User: My target is a helix-turn-helix DNA binding domain protein, possibly just one domain of it, and the site is a mostly helical surface. The binder is an antibody Fv.

Target: MTSDARAQQAREHHLKSLESEAVAEQHRQIRNRLVRLLREDNPQQWTYKSLAAAVGCSPELVAAIVKGRVP

Starting binder: VH: QVQLVQSGAEVKKPGSSVKVSCKASGGSFSSYAVSWVRQAPGQGLEYLGEVNPGSSYTNYNKKFKGRVTITADKSTSTAYMELSSLRSEDTAVYYCARDIRLRNLWLPGLAYWGQGTMVTVSS VL: DVVMTQSPLSLPVTLGQPASISCRSSQSLKLILGDNLLNWFQQRPGQSPRRLIYKASNRDSGVPDRFSGSGSGTDFTLKISRVEAEDVGVYYCMQSLLLPLTFGQGTKLEIK

Model: The site spans target Q26 to P43, with V66 and G68 nearby. H: and L: mark the binder's heavy and light chains, each numbered sequentially, and unprefixed residues are the target's. All structures and binding changes here are computed predictions, not measurements. The starting binder has no reliably modelled placement on the target.

User: Can I order H:G54->R without worrying about losing predicted binding?

Model: Yes, predicted binding improves, and this variant becomes the baseline. The binder now settles into a pose, with H:R54 in CDR-H2 grazing E40 and P43. A positive side chain may suit this acidic helix end, though such light contact explains little.

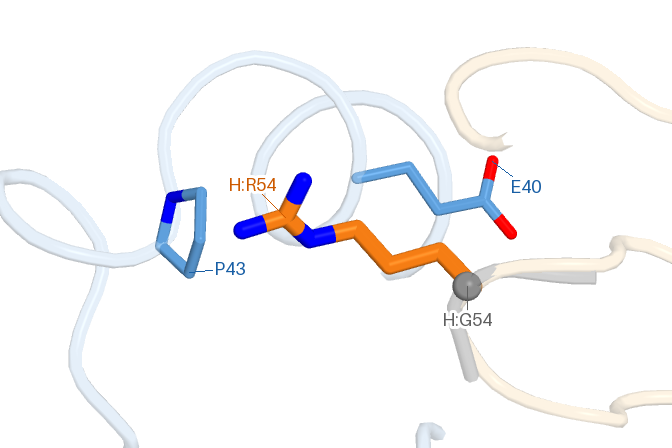
H:G54->R is shown near E40 and P43, with the old side chain gray, the new one orange and target residues blue. The close-ups each come from a single predicted structure, whose polar contacts are dashed; some don't hold up in repeat predictions, and the text doesn't count them.

User: Should I expect H:N52->K + H:L105->M to boost binding?

Model: No, expect a decline. In the baseline, H:N52 hydrogen-bonds to E40, and H:L105 in CDR-H3 rests against L38. The variant has no dependable pose, so neither mutation can be singled out.

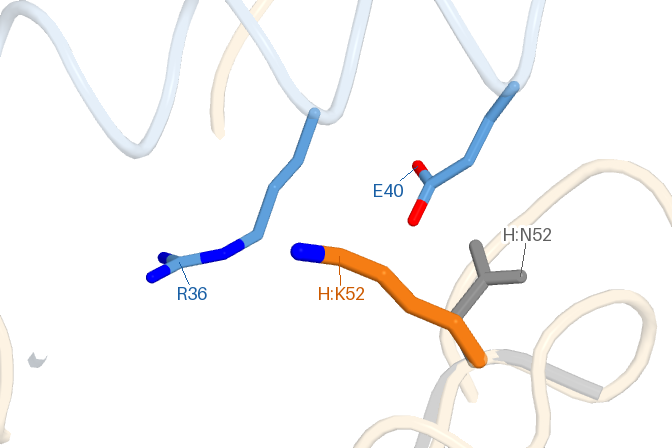
H:N52->K is overlaid on the baseline pose beside R36 and E40.

User: Does H:N52->L + H:L107->F make this a better binder?

Model: Yes, it is predicted to, and both mutations carry forward. H:L52 gives up the hydrogen bond to E40 but lies against both R36 and E40. H:F107 in CDR-H3 keeps leucine's contacts with R33 and L34 and also reaches L37. The backbones of H:R54 and H:S55 gain hydrogen bonds to E40, while H:L105 leaves L38. Broader nonpolar coverage of the helix may explain the pair's gain.

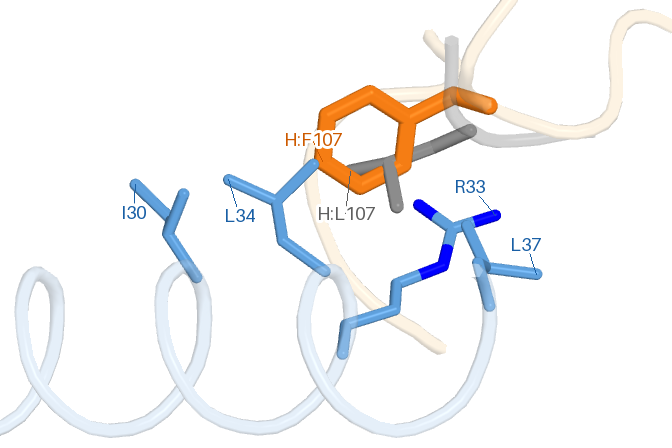
H:L107->F is shown with I30, R33, L34 and L37.

User: Can I order H:R54->I + L:G34->S without risking predicted binding?

Model: No, modelled binding drops. H:I54 retains its backbone hydrogen bond to E40, but loses arginine's bond to the E40 backbone and its contact with P43. Position L:34 in CDR-L1 has no stable contact either way, and L:L99 gains a backbone bond to Q29. Losing arginine's reach is a plausible but unisolated cause.

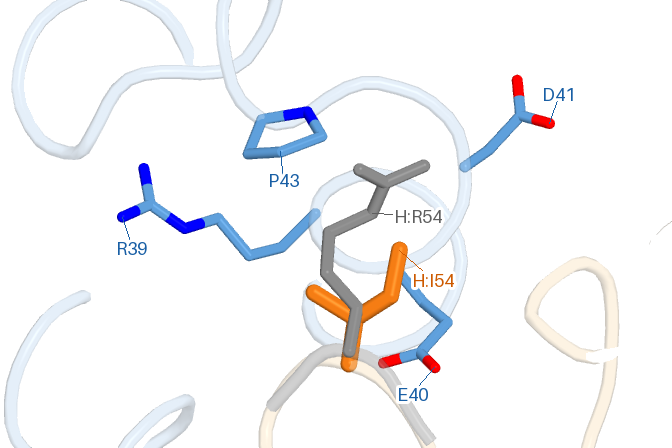
H:R54->I is shown with R39, E40, D41 and P43.

User: Should I expect L:L98->D to boost binding?

Model: No, expect a steep decline. L:L98 in CDR-L3 sits against I30. Aspartate trades that for a hydrogen bond to Q26, and H:P108 loses L37. A polar bond seems a poor substitute for hydrophobic packing here.

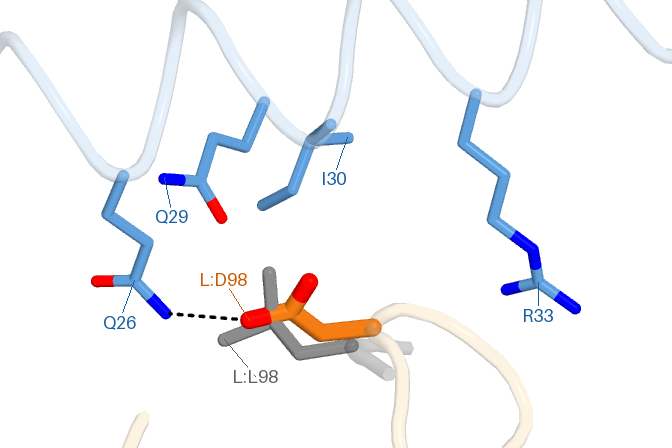
L:L98->D is shown with Q26, Q29, I30 and R33.

User: Does H:S31->G improve the binder?

Model: Yes, in the prediction it does, and it joins the baseline. H:S31 in CDR-H1 only brushes E40 and D41, whereas glycine hydrogen-bonds to E40 through its backbone. Removing the side chain may let the loop approach more closely. H:W106 also gains L37, while H:R54 loses its packing against E40 and H:F107 loses L34.

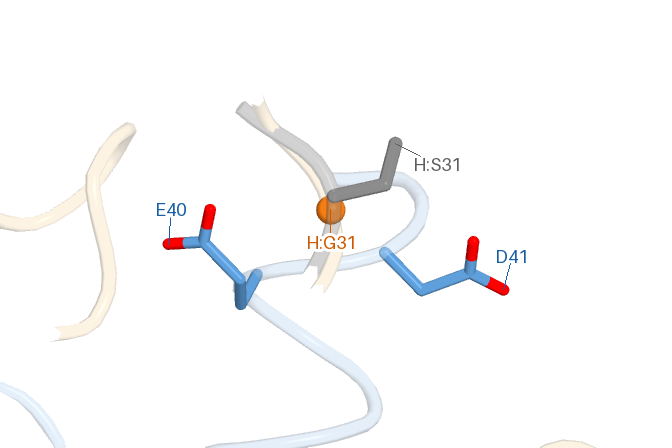
H:S31->G is shown with E40 and D41.

User: Can I order H:R54->M + H:P108->W and keep the predicted binding?

Model: No, binding is expected to drop. H:M54 lies against E40 but loses P43 and the bond to the E40 backbone, and H:S55 loses a hydrogen bond to E40. In CDR-H3, H:W108 adds R33 and L34 to proline's contact with L37. The weakened polar network may outweigh that packing, or tryptophan may itself fit poorly.

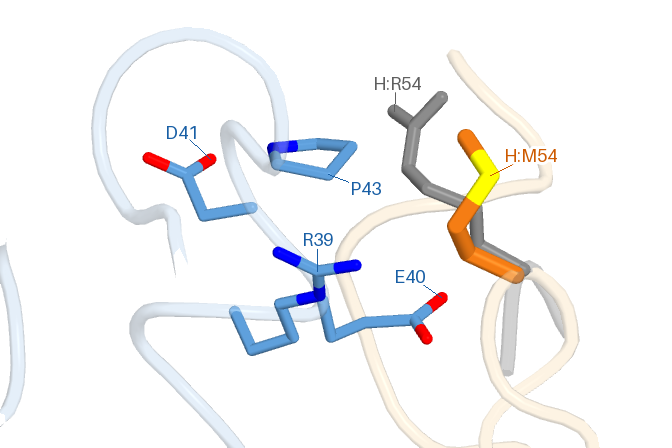
H:R54->M is shown with R39, E40, D41 and P43.

User: Should I expect a boost from L:L37->I + L:S96->D?

Model: Yes, a boost is predicted, and both enter the baseline. L:D96 in CDR-L3 keeps serine's backbone hydrogen bond to R33 and adds a salt bridge to it. Position L:37 in CDR-L1 has no lasting target contact before or after. H:R54 regains packing against E40, and H:F107 against R33 and L34, while H:R101 loses its salt bridge to D41 and H:W106 leaves target L37. Charge pairing with R33 is the likeliest explanation, though the mutations are not tested separately.

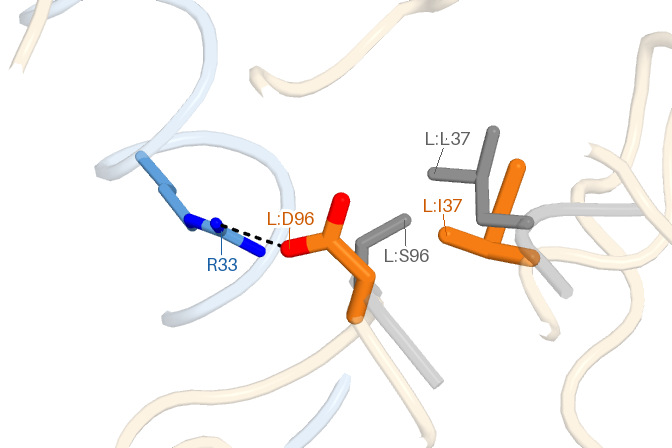
L:S96->D and L:L37->I are shown with R33.

User: Does H:L102->R + L:L101->I make a better binder?

Model: No, a worse one is predicted. The faint contacts of H:L102 in CDR-H3 with L37 and of L:L101 in CDR-L3 with R33 disappear. So does the salt bridge between L:D96 and R33, which suggests the cost may be indirect.

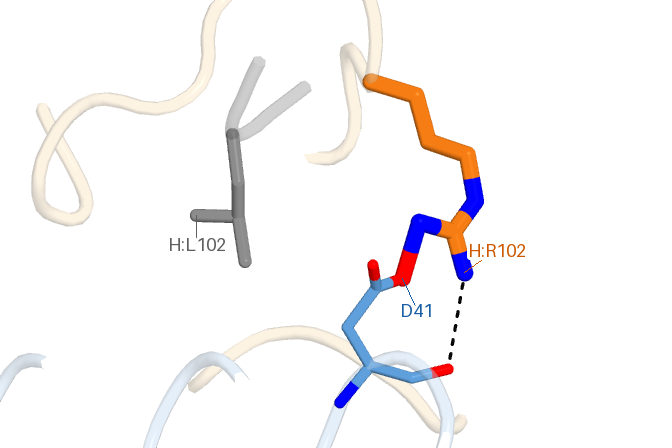
H:L102->R is shown near D41, with the baseline binder overlaid on the variant's pose.

User: Can I order H:S56->G without a predicted loss?

Model: Yes, modelled binding holds about steady, and the baseline stays as it is. Neither residue at this CDR-H2 position engages the target consistently. L:L98 picks up Q26, to no evident benefit.

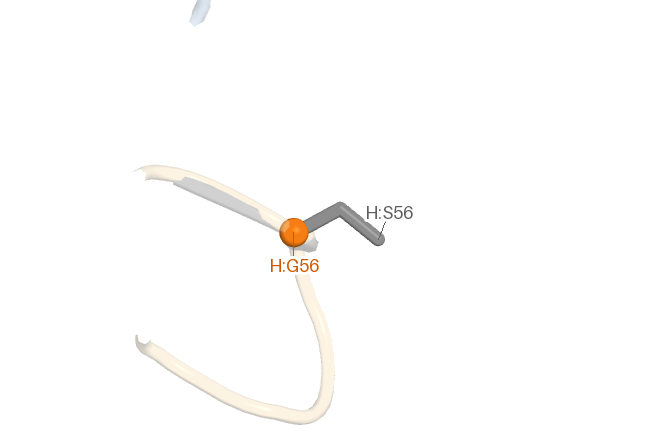
H:S56->G is shown with no target residue close enough to draw.

User: Should I expect H:Y57->W + H:P108->W to boost binding?

Model: No, expect it to fall. H:W57 in CDR-H2 still lies against R36, but loses tyrosine's hydrogen bond to it and the contact with G68. H:W108 meets R33 and L34 instead of L37, and H:F107 loses R33, L34 and L37, as though crowded out. A restored salt bridge from H:R101 to D41 and a contact between H:W106 and L38 apparently do not compensate. Either mutation could be responsible.

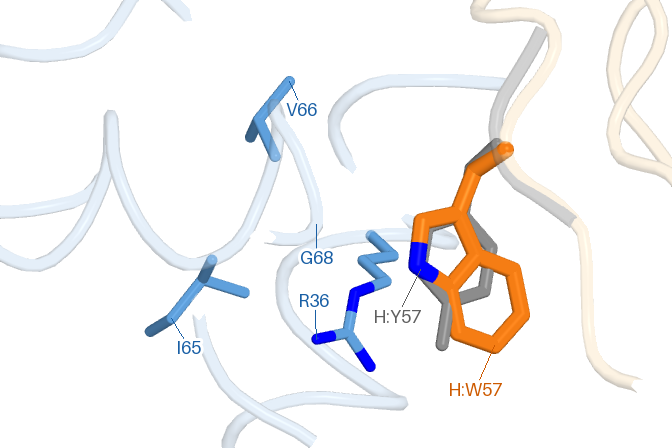
H:Y57->W is shown with R36, I65, V66 and G68.

User: Does L:L99->R make this a better binder?

Model: No, a far worse one in the prediction. L:L99 in CDR-L3 rests against R33. Arginine does too, but brings positive charges close together. Repulsion probably unsettles the area, as L:L97 loses its backbone bond to R33 and H:P108 loses L37.

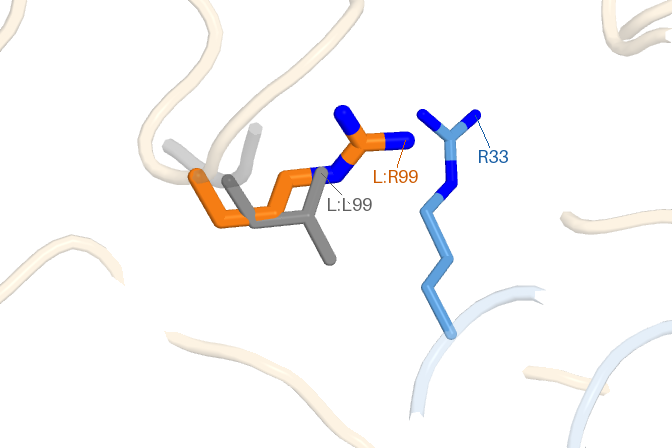
L:L99->R is shown with R33.

User: Can I order H:R54->K + L:L99->F without sacrificing predicted binding?

Model: No, computed binding drops. H:K54 preserves arginine's contacts and adds a hydrogen bond to the D41 backbone. L:F99, however, only skims R33, and H:P108 loses L37. That hints at a poor fit for the aromatic ring, without clearing lysine.

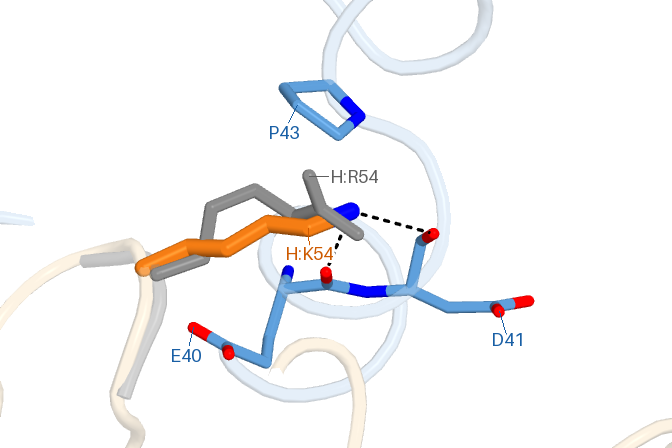
H:R54->K is shown with E40, D41 and P43.

User: Should I expect a boost from H:P53->D + L:L99->I?

Model: No, expect a decline. H:D53 in CDR-H2 turns proline's glancing contact with E40 into a backbone hydrogen bond, and L:I99 stays against R33. H:R101 gains a salt bridge to D41 and L:L98 reaches Q26, while L:I32 loses H27. These contacts do not readily explain the result.

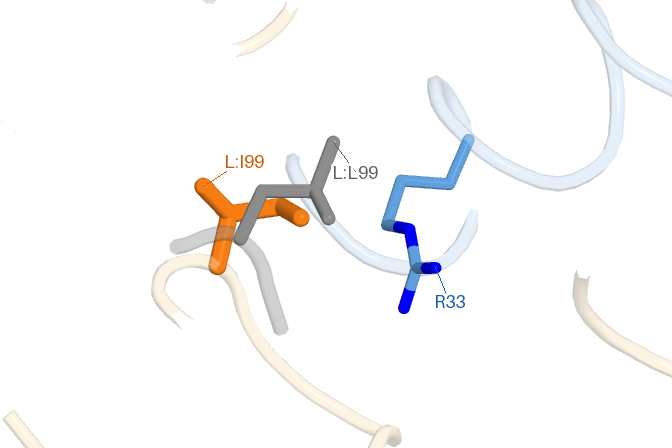
L:L99->I is shown with R33.

User: Does L:K30->L improve the binder?

Model: No, it is predicted to be about the same, so the baseline stands. Neither lysine nor leucine at this CDR-L1 position makes a stable target contact.

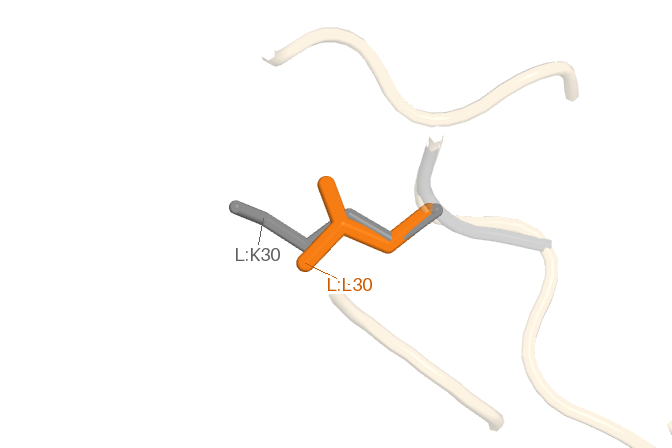
L:K30->L is shown with no target residue near enough to draw.

User: Which design comes out best?

Model: The one carrying H:S31->G + H:N52->L + H:G54->R + H:L107->F + L:L37->I + L:S96->D. Its predicted binding is far better than the start's, with moderate confidence in the modelled interface.

Final binder: VH: QVQLVQSGAEVKKPGSSVKVSCKASGGSFSGYAVSWVRQAPGQGLEYLGEVLPRSSYTNYNKKFKGRVTITADKSTSTAYMELSSLRSEDTAVYYCARDIRLRNLWFPGLAYWGQGTMVTVSS VL: DVVMTQSPLSLPVTLGQPASISCRSSQSLKLILGDNILNWFQQRPGQSPRRLIYKASNRDSGVPDRFSGSGSGTDFTLKISRVEAEDVGVYYCMQDLLLPLTFGQGTKLEIK

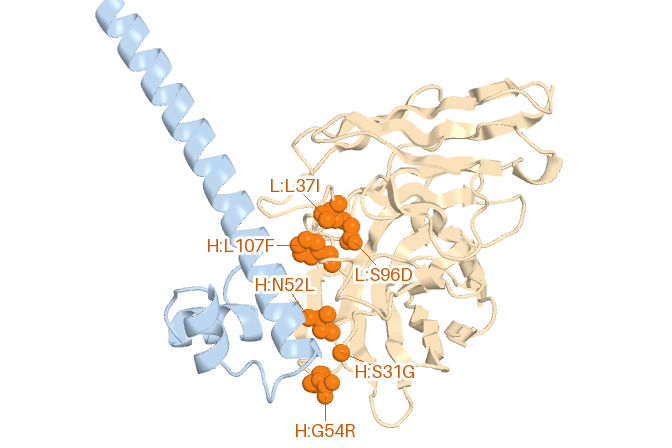
The final complex has the target in pale blue and the binder in pale orange, with side chains that differ from the start as orange spheres.

User: What does this target want from a binder?

Model: Around E40, the predictions favor hydrogen bonds from the H:G31 backbone, small polar H:S55 and long, positive H:R54, which also reaches P43. Beside them, H:L52 covers R36 and E40, and H:Y57 hydrogen-bonds to R36.

Along the helix, they favor nonpolar packing: aromatic H:F107 over R33, L34 and L37, compact H:P108 at L37, and L:L97 and L:L98 at I30. R33 suits an acidic partner at L:96 and a neutral leucine at L:99. At the edge, L:Q27 bonds to Q26 and L:I32 meets H27.

The clearest things to avoid are a positive charge at L:99 and aspartate at L:98. Replacing H:R54 or enlarging H:P108 to tryptophan also looks unfavorable, though that evidence comes only from paired mutations.